# A helical minibinder against a DUF1822 protein, side chain by side chain

The starting design is a 69-residue minibinder that lays its first two helices against a helical face of a DUF1822 domain-containing protein from Cyanophyceae. Every structure and binding effect here is computed rather than measured.

Target: MIHHTTVSIEELVQEINTVNHAWKVASQIEIADSLTTIAQSLGNLKTRLQVRLLRSYAPEKVYLQLDLDTQGEELYGLILCEPVENYWNAAHLPVRIAQSVLTPQEIKKFTRI

Starting binder: MSEEALELYGYVANLFYKEGDKEQLEKFVKFLAEQGYSVEAVVSKVSYNGDYISSDELEELIEKFLEEN

In silico complex, binder last:
Amino acid sequence: MIHHTTVSIEELVQEINTVNHAWKVASQIEIADSLTTIAQSLGNLKTRLQVRLLRSYAPEKVYLQLDLDTQGEELYGLILCEPVENYWNAAHLPVRIAQSVLTPQEIKKFTRI
Amino acid sequence: MSEEALELYGYVANLFYKEGDKEQLEKFVKFLAEQGYSVEAVVSKVSYNGDYISSDELEELIEKFLEEN
């Protein structure tokens, strides 16, 4: 087990899922340009936290699983090996974004077969 | 916006501050003010959901945005 992070897995998973929920709420509110900026900010924060989680705890406690939508955008689910405070995952991360923020070697290492 | 959503955004505002994202924090505070919440309500929800930004600092940000409007 690796203990080099300043934030526990429980705290990170809670943060990621909370930010994801805030992003969904922001996406439901129709407000001019300031809302678009907020949704983008939340998405960027979510991705940063997901990368931190993966680099700190994958593949032993969290792993990437390729998810369904194959029509043009594939998603990685961040799957928890054991649930954390009733969360079974740390949301989704589009494959395109994952490839821009993680190395191919990291993606291979974090993905379970 | 519901009170539950305000608490959620209060939590996120504190997280932006913790991450050092002051520009994103300012955008977020402006968003909350534009939703029609009073300065006191926004300060309360952000301060209640974290200790990273002071109430004085937050009030200054909100007052700045209200002057522009």
């Amino acid at each position: 087990m690796i203990h080099h992070t300043t934030v526990s897995i429980e705290e990170l998973v809670q943060e990621i899922n909370t930010v994801n929920h805030a992003w969904k709420v922001a996406s439901q509110i129709e407000i001019a340009d300031s809302l678009t900026t907020i949704a983008q900010s939340l998405g960027n924060l979510k991705t940063r936290l997901q990368v931190r989680l993966l680099r700190s705890y994958a593949p032993e406690k969290v792993y990437l699983q390729l998810d369904l939508d194959t029509q043009g955008e594939e998603l990685y689910g961040l799957i928890l090996c054991e649930p954390v405070e009733n969360y079974w995952n740390a949301a989704h991360l589009p494959v395109r974004i994952a490839q821009s923020v993680l190395t191919p070697q990291e993606i291979k290492k974090f993905t379970r077969i | 916006m519901s009170e539950e959503a305000l608490e959620l955004y209060g939590y996120v505002a504190n997280l932006f501050y913790k991450e050092g994202d002051k520009e994103q924090l300012e955008k977020f505070v402006k968003f909350l003010a534009e939703q029609g919440y009073s300065v006191e309500a926004v300060v309360s929800k952000v301060s209640y959901n974290g200790d990273y930004i002071s109430s004085d600092e937050l009030e200054e940000l909100i007052e700045k945005f209200l002057e522009e409007n």

Binder helix 1 supplies most of the interface. Its L8 and Y9 meet the target around A22, while V12, L15 and F16 cover target L42 and L45. Nearby, binder K18, E19 and D21 form salt bridges, and helix 2 runs along the target from L35 to S41. Each mutant is made from the current lead, the best design up to that point.

## Helix 1 and the surface around target A22

The first mutant combines Y9H, Q24A and E34Q. Binder Y9 hydrogen-bonds to the backbone of target A22 and A26, Q24 bonds to target S41, and E34 grazes target S34. With the starting design as the baseline, these mutations lower predicted affinity. No reliable bound arrangement emerges, so lost hydrogen bonds are only a possible explanation.

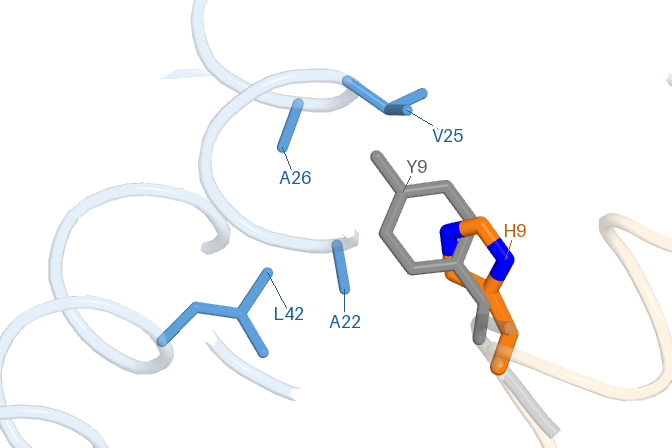
Y9H beside target A22, V25, A26 and L42, with the old side chain gray, the new one orange and target residues blue. These views use one predicted model apiece and draw its polar contacts as dashes; the text follows the consensus of the predictions, so the two can differ.

Next, Y9Q replaces the same tyrosine, while E19F replaces the glutamate paired with target R48 and R52. The modeled pair appears to impair binding severely. The binder's placement is uncertain, though removing a ring from a nonpolar patch and an acid from beside two arginines could both be costly.

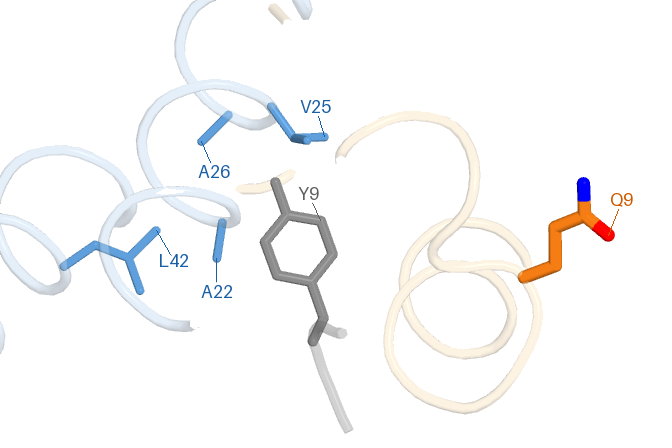
Y9Q laid onto the earlier design's pose, near target A22, V25, A26 and L42.

Y9F removes the tyrosine's hydroxyl, and K18R changes the lysine that bridges to target E11 and E15. Relative to the starting design, predicted binding improves, making this the current lead. F9 gives up the backbone hydrogen bonds and rests against target A22, V25 and A26, a nonpolar surface that plausibly suits a plain ring. R18 keeps the bridge to target E15 but approaches the positive target R52. Either mutation could be responsible for the gain.

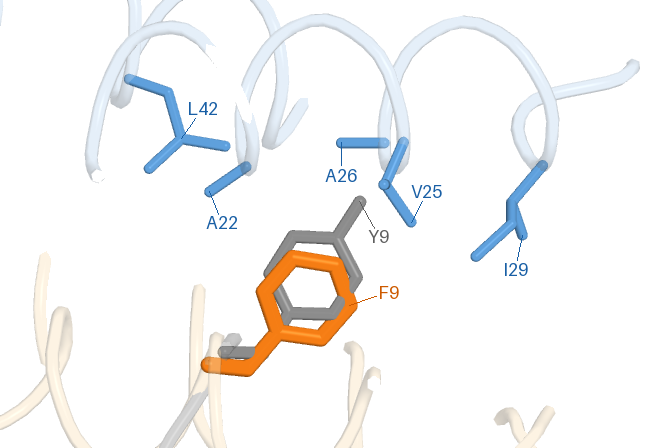
Y9F among target A22, V25, A26, I29 and L42.

Y11K replaces a ring lying on target T18, alongside Y48E and F65Y at positions with no lasting target contact. Per the model, binding moves neither clearly up nor down, and the current lead stays. K11 still touches target T18, perhaps because lysine's long hydrocarbon stem can stand in for part of the ring.

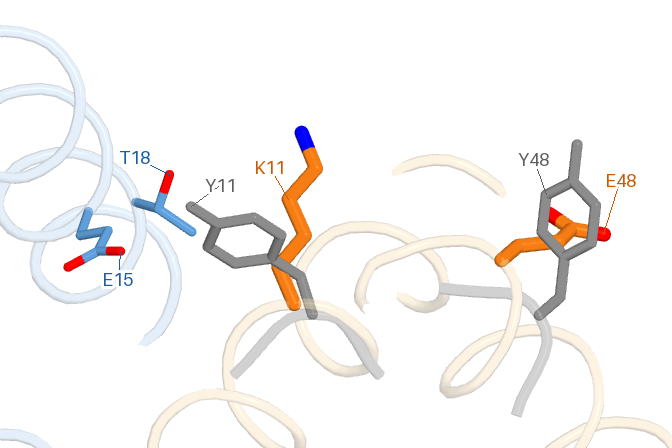
Y11K and Y48E, with target E15 and T18.

## Helix 2 and target I38

R18K restores lysine opposite target E15, while F28Y adds a hydroxyl to the ring against target I38 and L42. The predicted effect on binding, judged against the current lead, is a reduction. K18 keeps the salt bridge, and Y28 retains only target I38. A hydroxyl may be unwelcome on that greasy surface, but the loss of arginine could also matter.

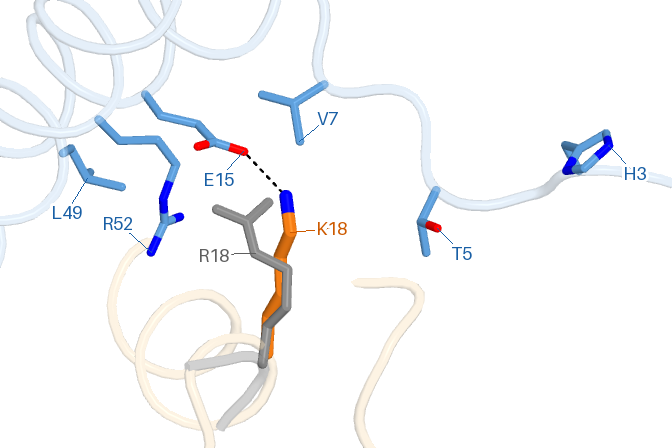
R18K with target residues including V7, E15, L49 and R52.

L8I changes a leucine touching target H21, A22 and V25, F28W enlarges the ring on target I38 and L42, and Y17F lies outside the interface. Compared with the current lead, the trio lowers predicted affinity. W28 keeps both partners, while I8 loses target V25. Isoleucine's branching near the backbone or tryptophan's bulk may fit less well.

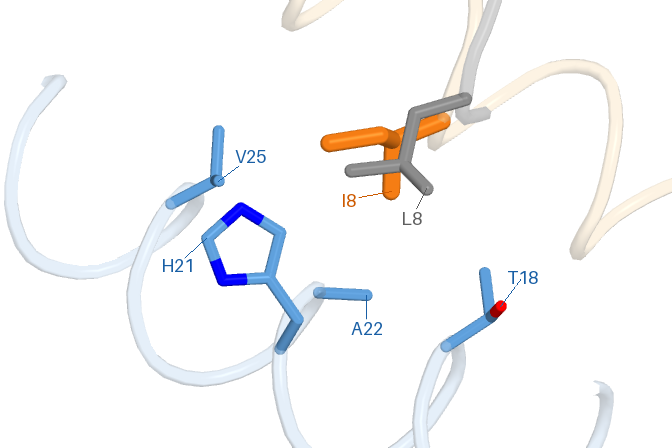
L8I beside target T18, H21, A22 and V25.

F28L, on its own, swaps that ring on target I38 and L42 for a smaller aliphatic side chain. In the model it appears to enhance binding, and it joins the current lead. L28 contacts target I38, and binder V12 now reaches target V19. A compact residue here may let helix 1 settle more comfortably.

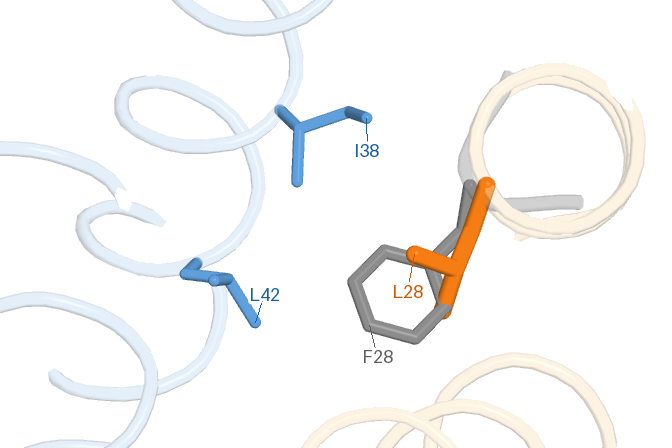
F28L next to target I38 and L42.

## The loop and its flanking helices

D21N neutralizes the loop aspartate that pairs with target R48. Predicted binding remains about the same, so the current lead keeps D21. N21 only brushes target L45, suggesting that the salt bridge contributes little, as is common for charge pairs exposed to water.

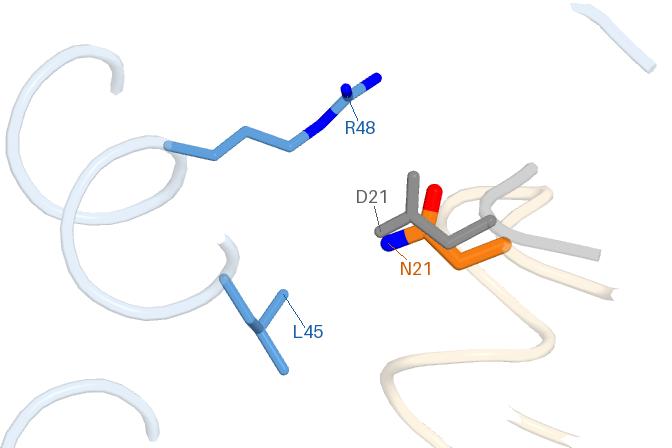
D21N near target L45 and R48.

F9Y returns a hydroxyl to the ring on target A22 and A26, and Y11L replaces the ring on target E15 and T18. Modeled binding moves sharply downward from the current lead. Y9 regains its backbone hydrogen bonds, while L11 keeps target T18 but loses E15. The restored bonds evidently do not offset the cost, which could come from either site.

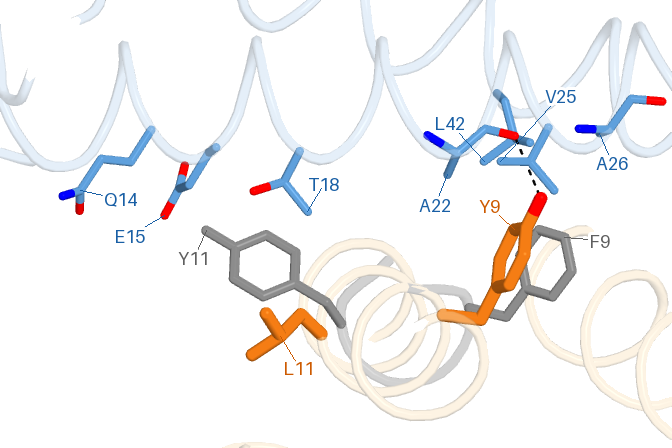
F9Y and Y11L with target residues including E15, T18, A22 and A26.

F16I alters the phenylalanine spanning target S41, L42 and L45. Its predicted effect is weaker binding than the current lead's. I16 scarcely reaches target L45, and binder V12 and L15 lose their contacts with target L42 and L45, respectively. New hydrogen bonds from helix 2 do not compensate, so the ring probably supports the packing around it.

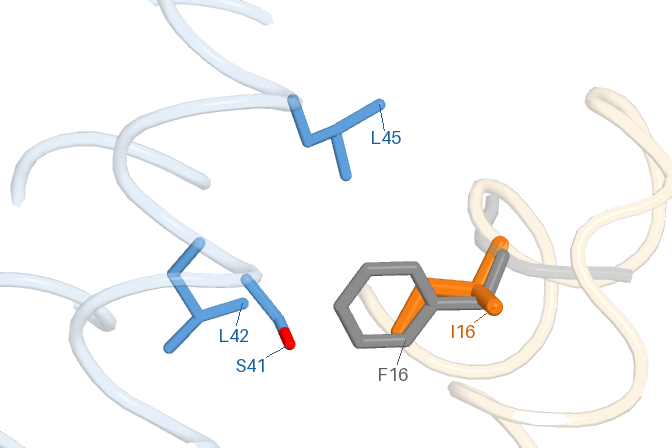
F16I opposite target S41, L42 and L45.

A5I enlarges an alanine just within reach of target V25, and K27E reverses the charge of a lysine lying on target T37. Together they keep predicted affinity near baseline, and neither is carried forward. I5 and binder L8 now press on target V25, whereas E27 only skims target I38. A gain and a loss might cancel, or both changes might matter little.

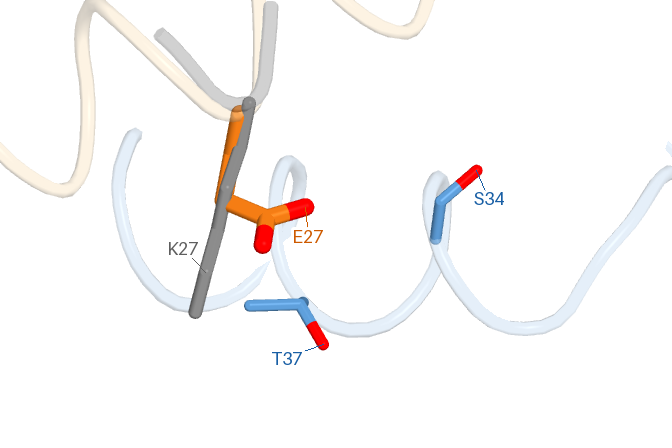
K27E near target S34 and T37.

V12S changes a valine against target V19 and L42, D21M replaces the aspartate paired with target R48, and S54T sits in a loop outside the interface. The modeled combination appears to strengthen binding and becomes the current lead. S12 makes only glancing contacts, but M21 lies along target N44 and L45. Binder E4 also gains a hydrogen bond to target H21, F9 reaches target L42, and E19 leans on target R48. Methionine may extend the nonpolar interface while serine makes room for neighbors, though no mutation is tested alone.

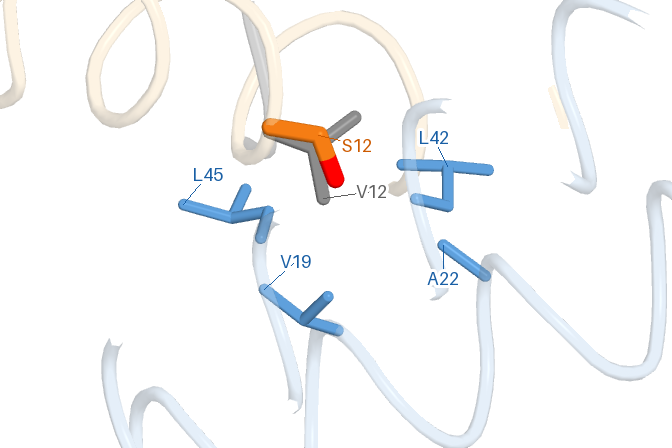
V12S among target V19, A22, L42 and L45.

K27Q neutralizes the lysine on target T37, and E63D shortens a helix 4 residue with no regular target partner. Relative to the current lead, predicted binding deteriorates greatly. Q27 just grazes target T37 and I38, and binder M21 loses target N44. These small shifts do not explain so large a drop, especially as the mutant containing K27E is tolerated.

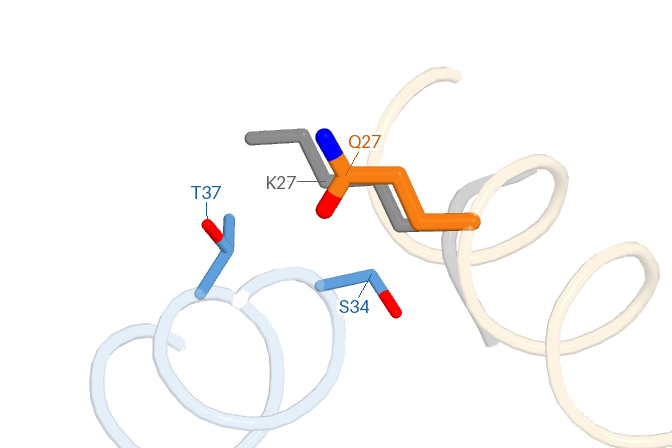
K27Q beside target S34 and T37, with the old binder laid onto the new pose.

## Along the contact face of helix 1

S12F enlarges the serine loosely surrounded by target V19, A22, L42 and L45. With it come F16W, at the ring on target S41, L42 and L45, and Q24N, beside target S41. Per the model, binding falls steeply. F12 meets target V19, A22 and L42, and both W16 and N24 hydrogen-bond to target S41. However, the binder shifts, and its E4 and L8 lose their hold around target H21 and A22. The added central bulk probably pries that end away.

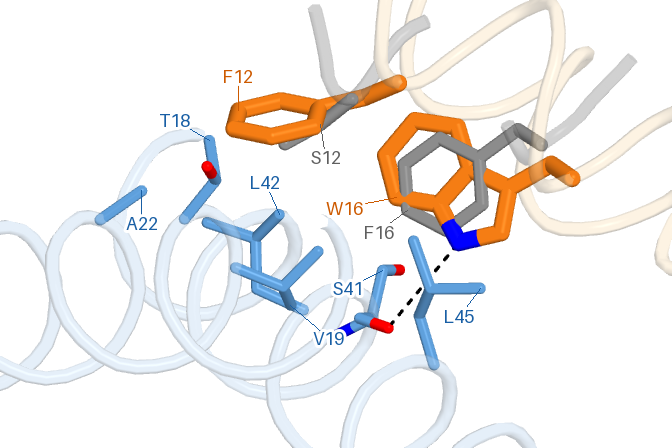
F16W and S12F with target T18, V19, A22, S41, L42 and L45.

E4Q neutralizes the glutamate bonded to target H21, and Y11F removes the hydroxyl from the ring on target E15 and T18. The computed effect, judged against the current lead, is a large reduction in binding. Without a dependable bound structure, the contacts cannot say whether the charge or the hydroxyl matters more.

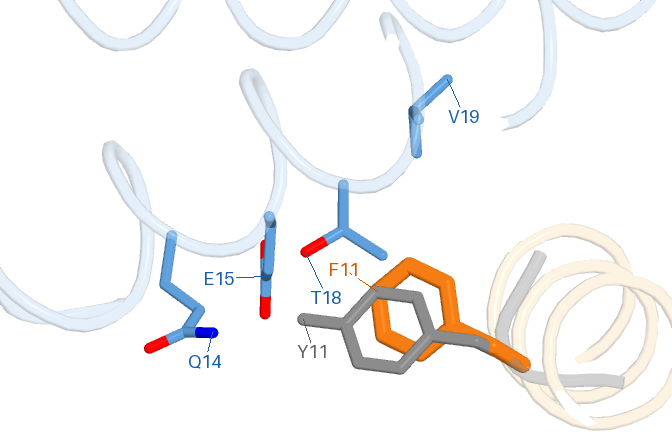
Y11F laid onto the earlier design's pose, near target Q14, E15, T18 and V19.

F9M puts a flexible chain in place of the ring touching target A22, A26 and L42. This single mutation lowers predicted affinity far below the current lead's. The model cannot place the binder with confidence. Since methionine is also hydrophobic, the ring's flat, rigid shape is likely what counts.

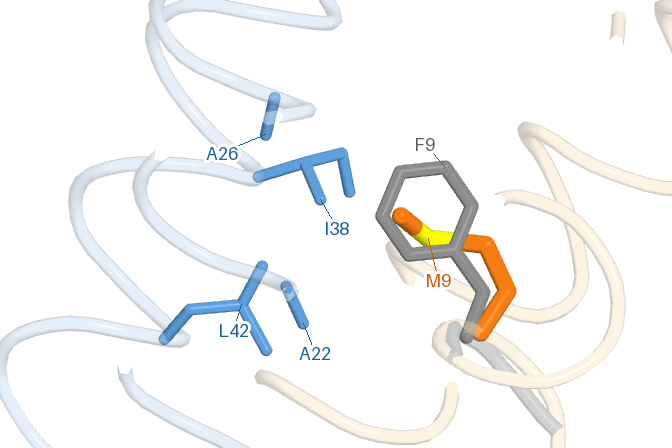
F9M laid onto the earlier design's pose, with target A22, A26, I38 and L42.

F9Y changes that same ring, E19V removes the acid bridging target R48 and R52, and M21F replaces the methionine on target N44 and L45. As modeled, the set appears to impair binding heavily, and no trustworthy arrangement emerges. Both mutants that replace binder E19 fare very poorly, which hints that its charge matters, although both also alter position 9.

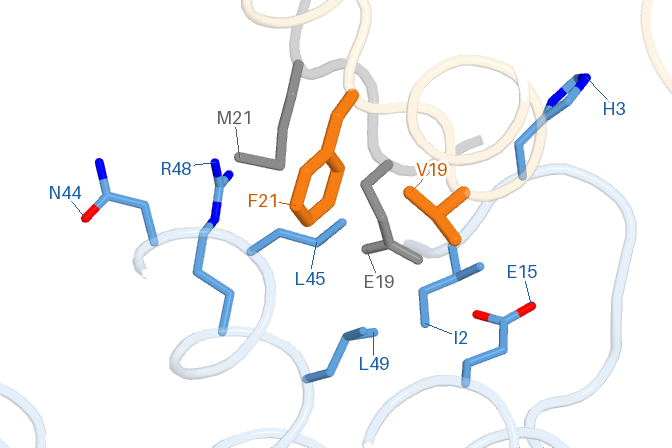
E19V and M21F with target residues including N44, L45, R48 and L49.

A5I now comes alone, at the alanine bordering target V25. Relative to the current lead, predicted binding deteriorates. I5 makes fuller contact with target V25, but binder E4 loses its hydrogen bond to target H21. The earlier lead has no such bond to lose, which may explain why it tolerates A5I alongside K27E.

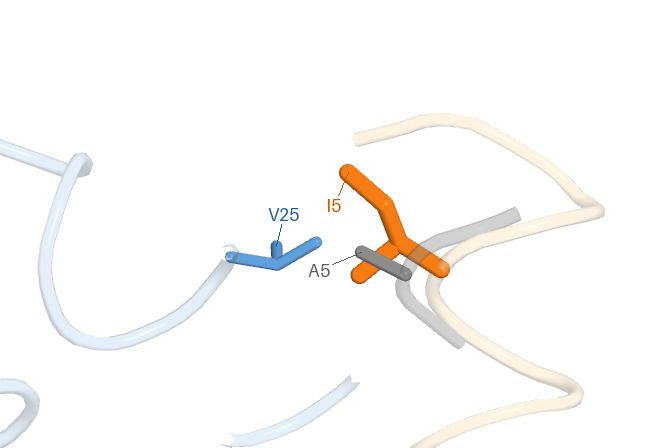
A5I next to target V25.

Y11L is also tried alone, replacing the ring on target E15 and T18. Modeled binding moves far downward. L11 retains only target T18, and the bond between binder E4 and target H21 disappears. Leucine may lack the reach or polar tip that tyrosine and lysine share. It could therefore account for the earlier loss with F9Y and Y11L together.

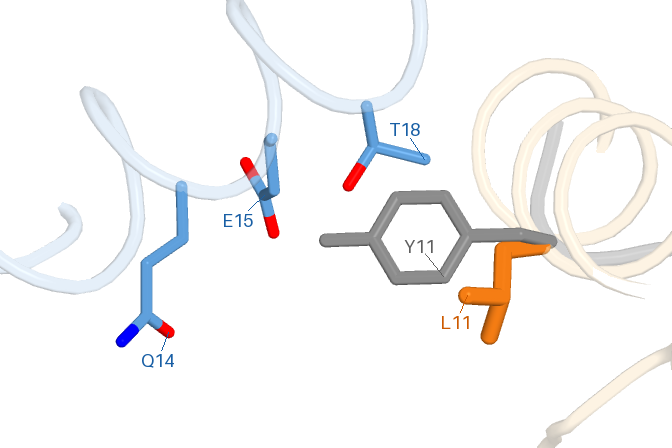
Y11L beside target Q14, E15 and T18.

## What this target wants from a binder

The best design carries Y9F, V12S, K18R, D21M, F28L and S54T. It is predicted to bind far better than the start, with a confidently modeled interface.

Final binder: MSEEALELFGYSANLFYREGMKEQLEKLVKFLAEQGYSVEAVVSKVSYNGDYITSDELEELIEKFLEEN

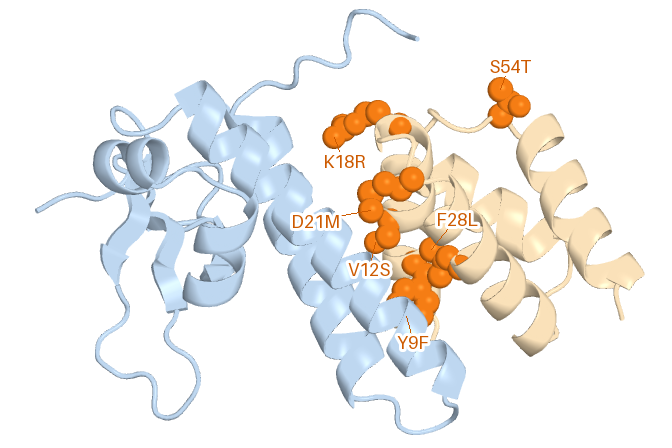
The whole final complex, with the target pale blue, the binder pale orange and side chains that differ from the start as orange spheres.

The predictions favor a nonpolar center built on two binder phenylalanines: F9 against target A22, A26 and L42, and F16 across target S41, L42 and L45. Beside them, leucine suits binder position 28 better than phenylalanine. Binder L8, L15 and F31 complete the patch, and a small residue at 12 with methionine at 21 is favored as part of a combination.

Around that center, the favored design keeps polar groups: binder E4 toward target H21, R18 toward target E15, and E19 between target R48 and R52. Binder K27 stays on target T37, and position 11 seems to want a long side chain with a polar end. Most of this evidence comes from combined mutations, so it is less certain.

The predictions argue against methionine at binder position 9, leucine at 11, isoleucine at 16, and enlarging 12 and 16 together. They also discourage isoleucine at 5 once E4 engages the target, since a new contact can come at the expense of an existing one.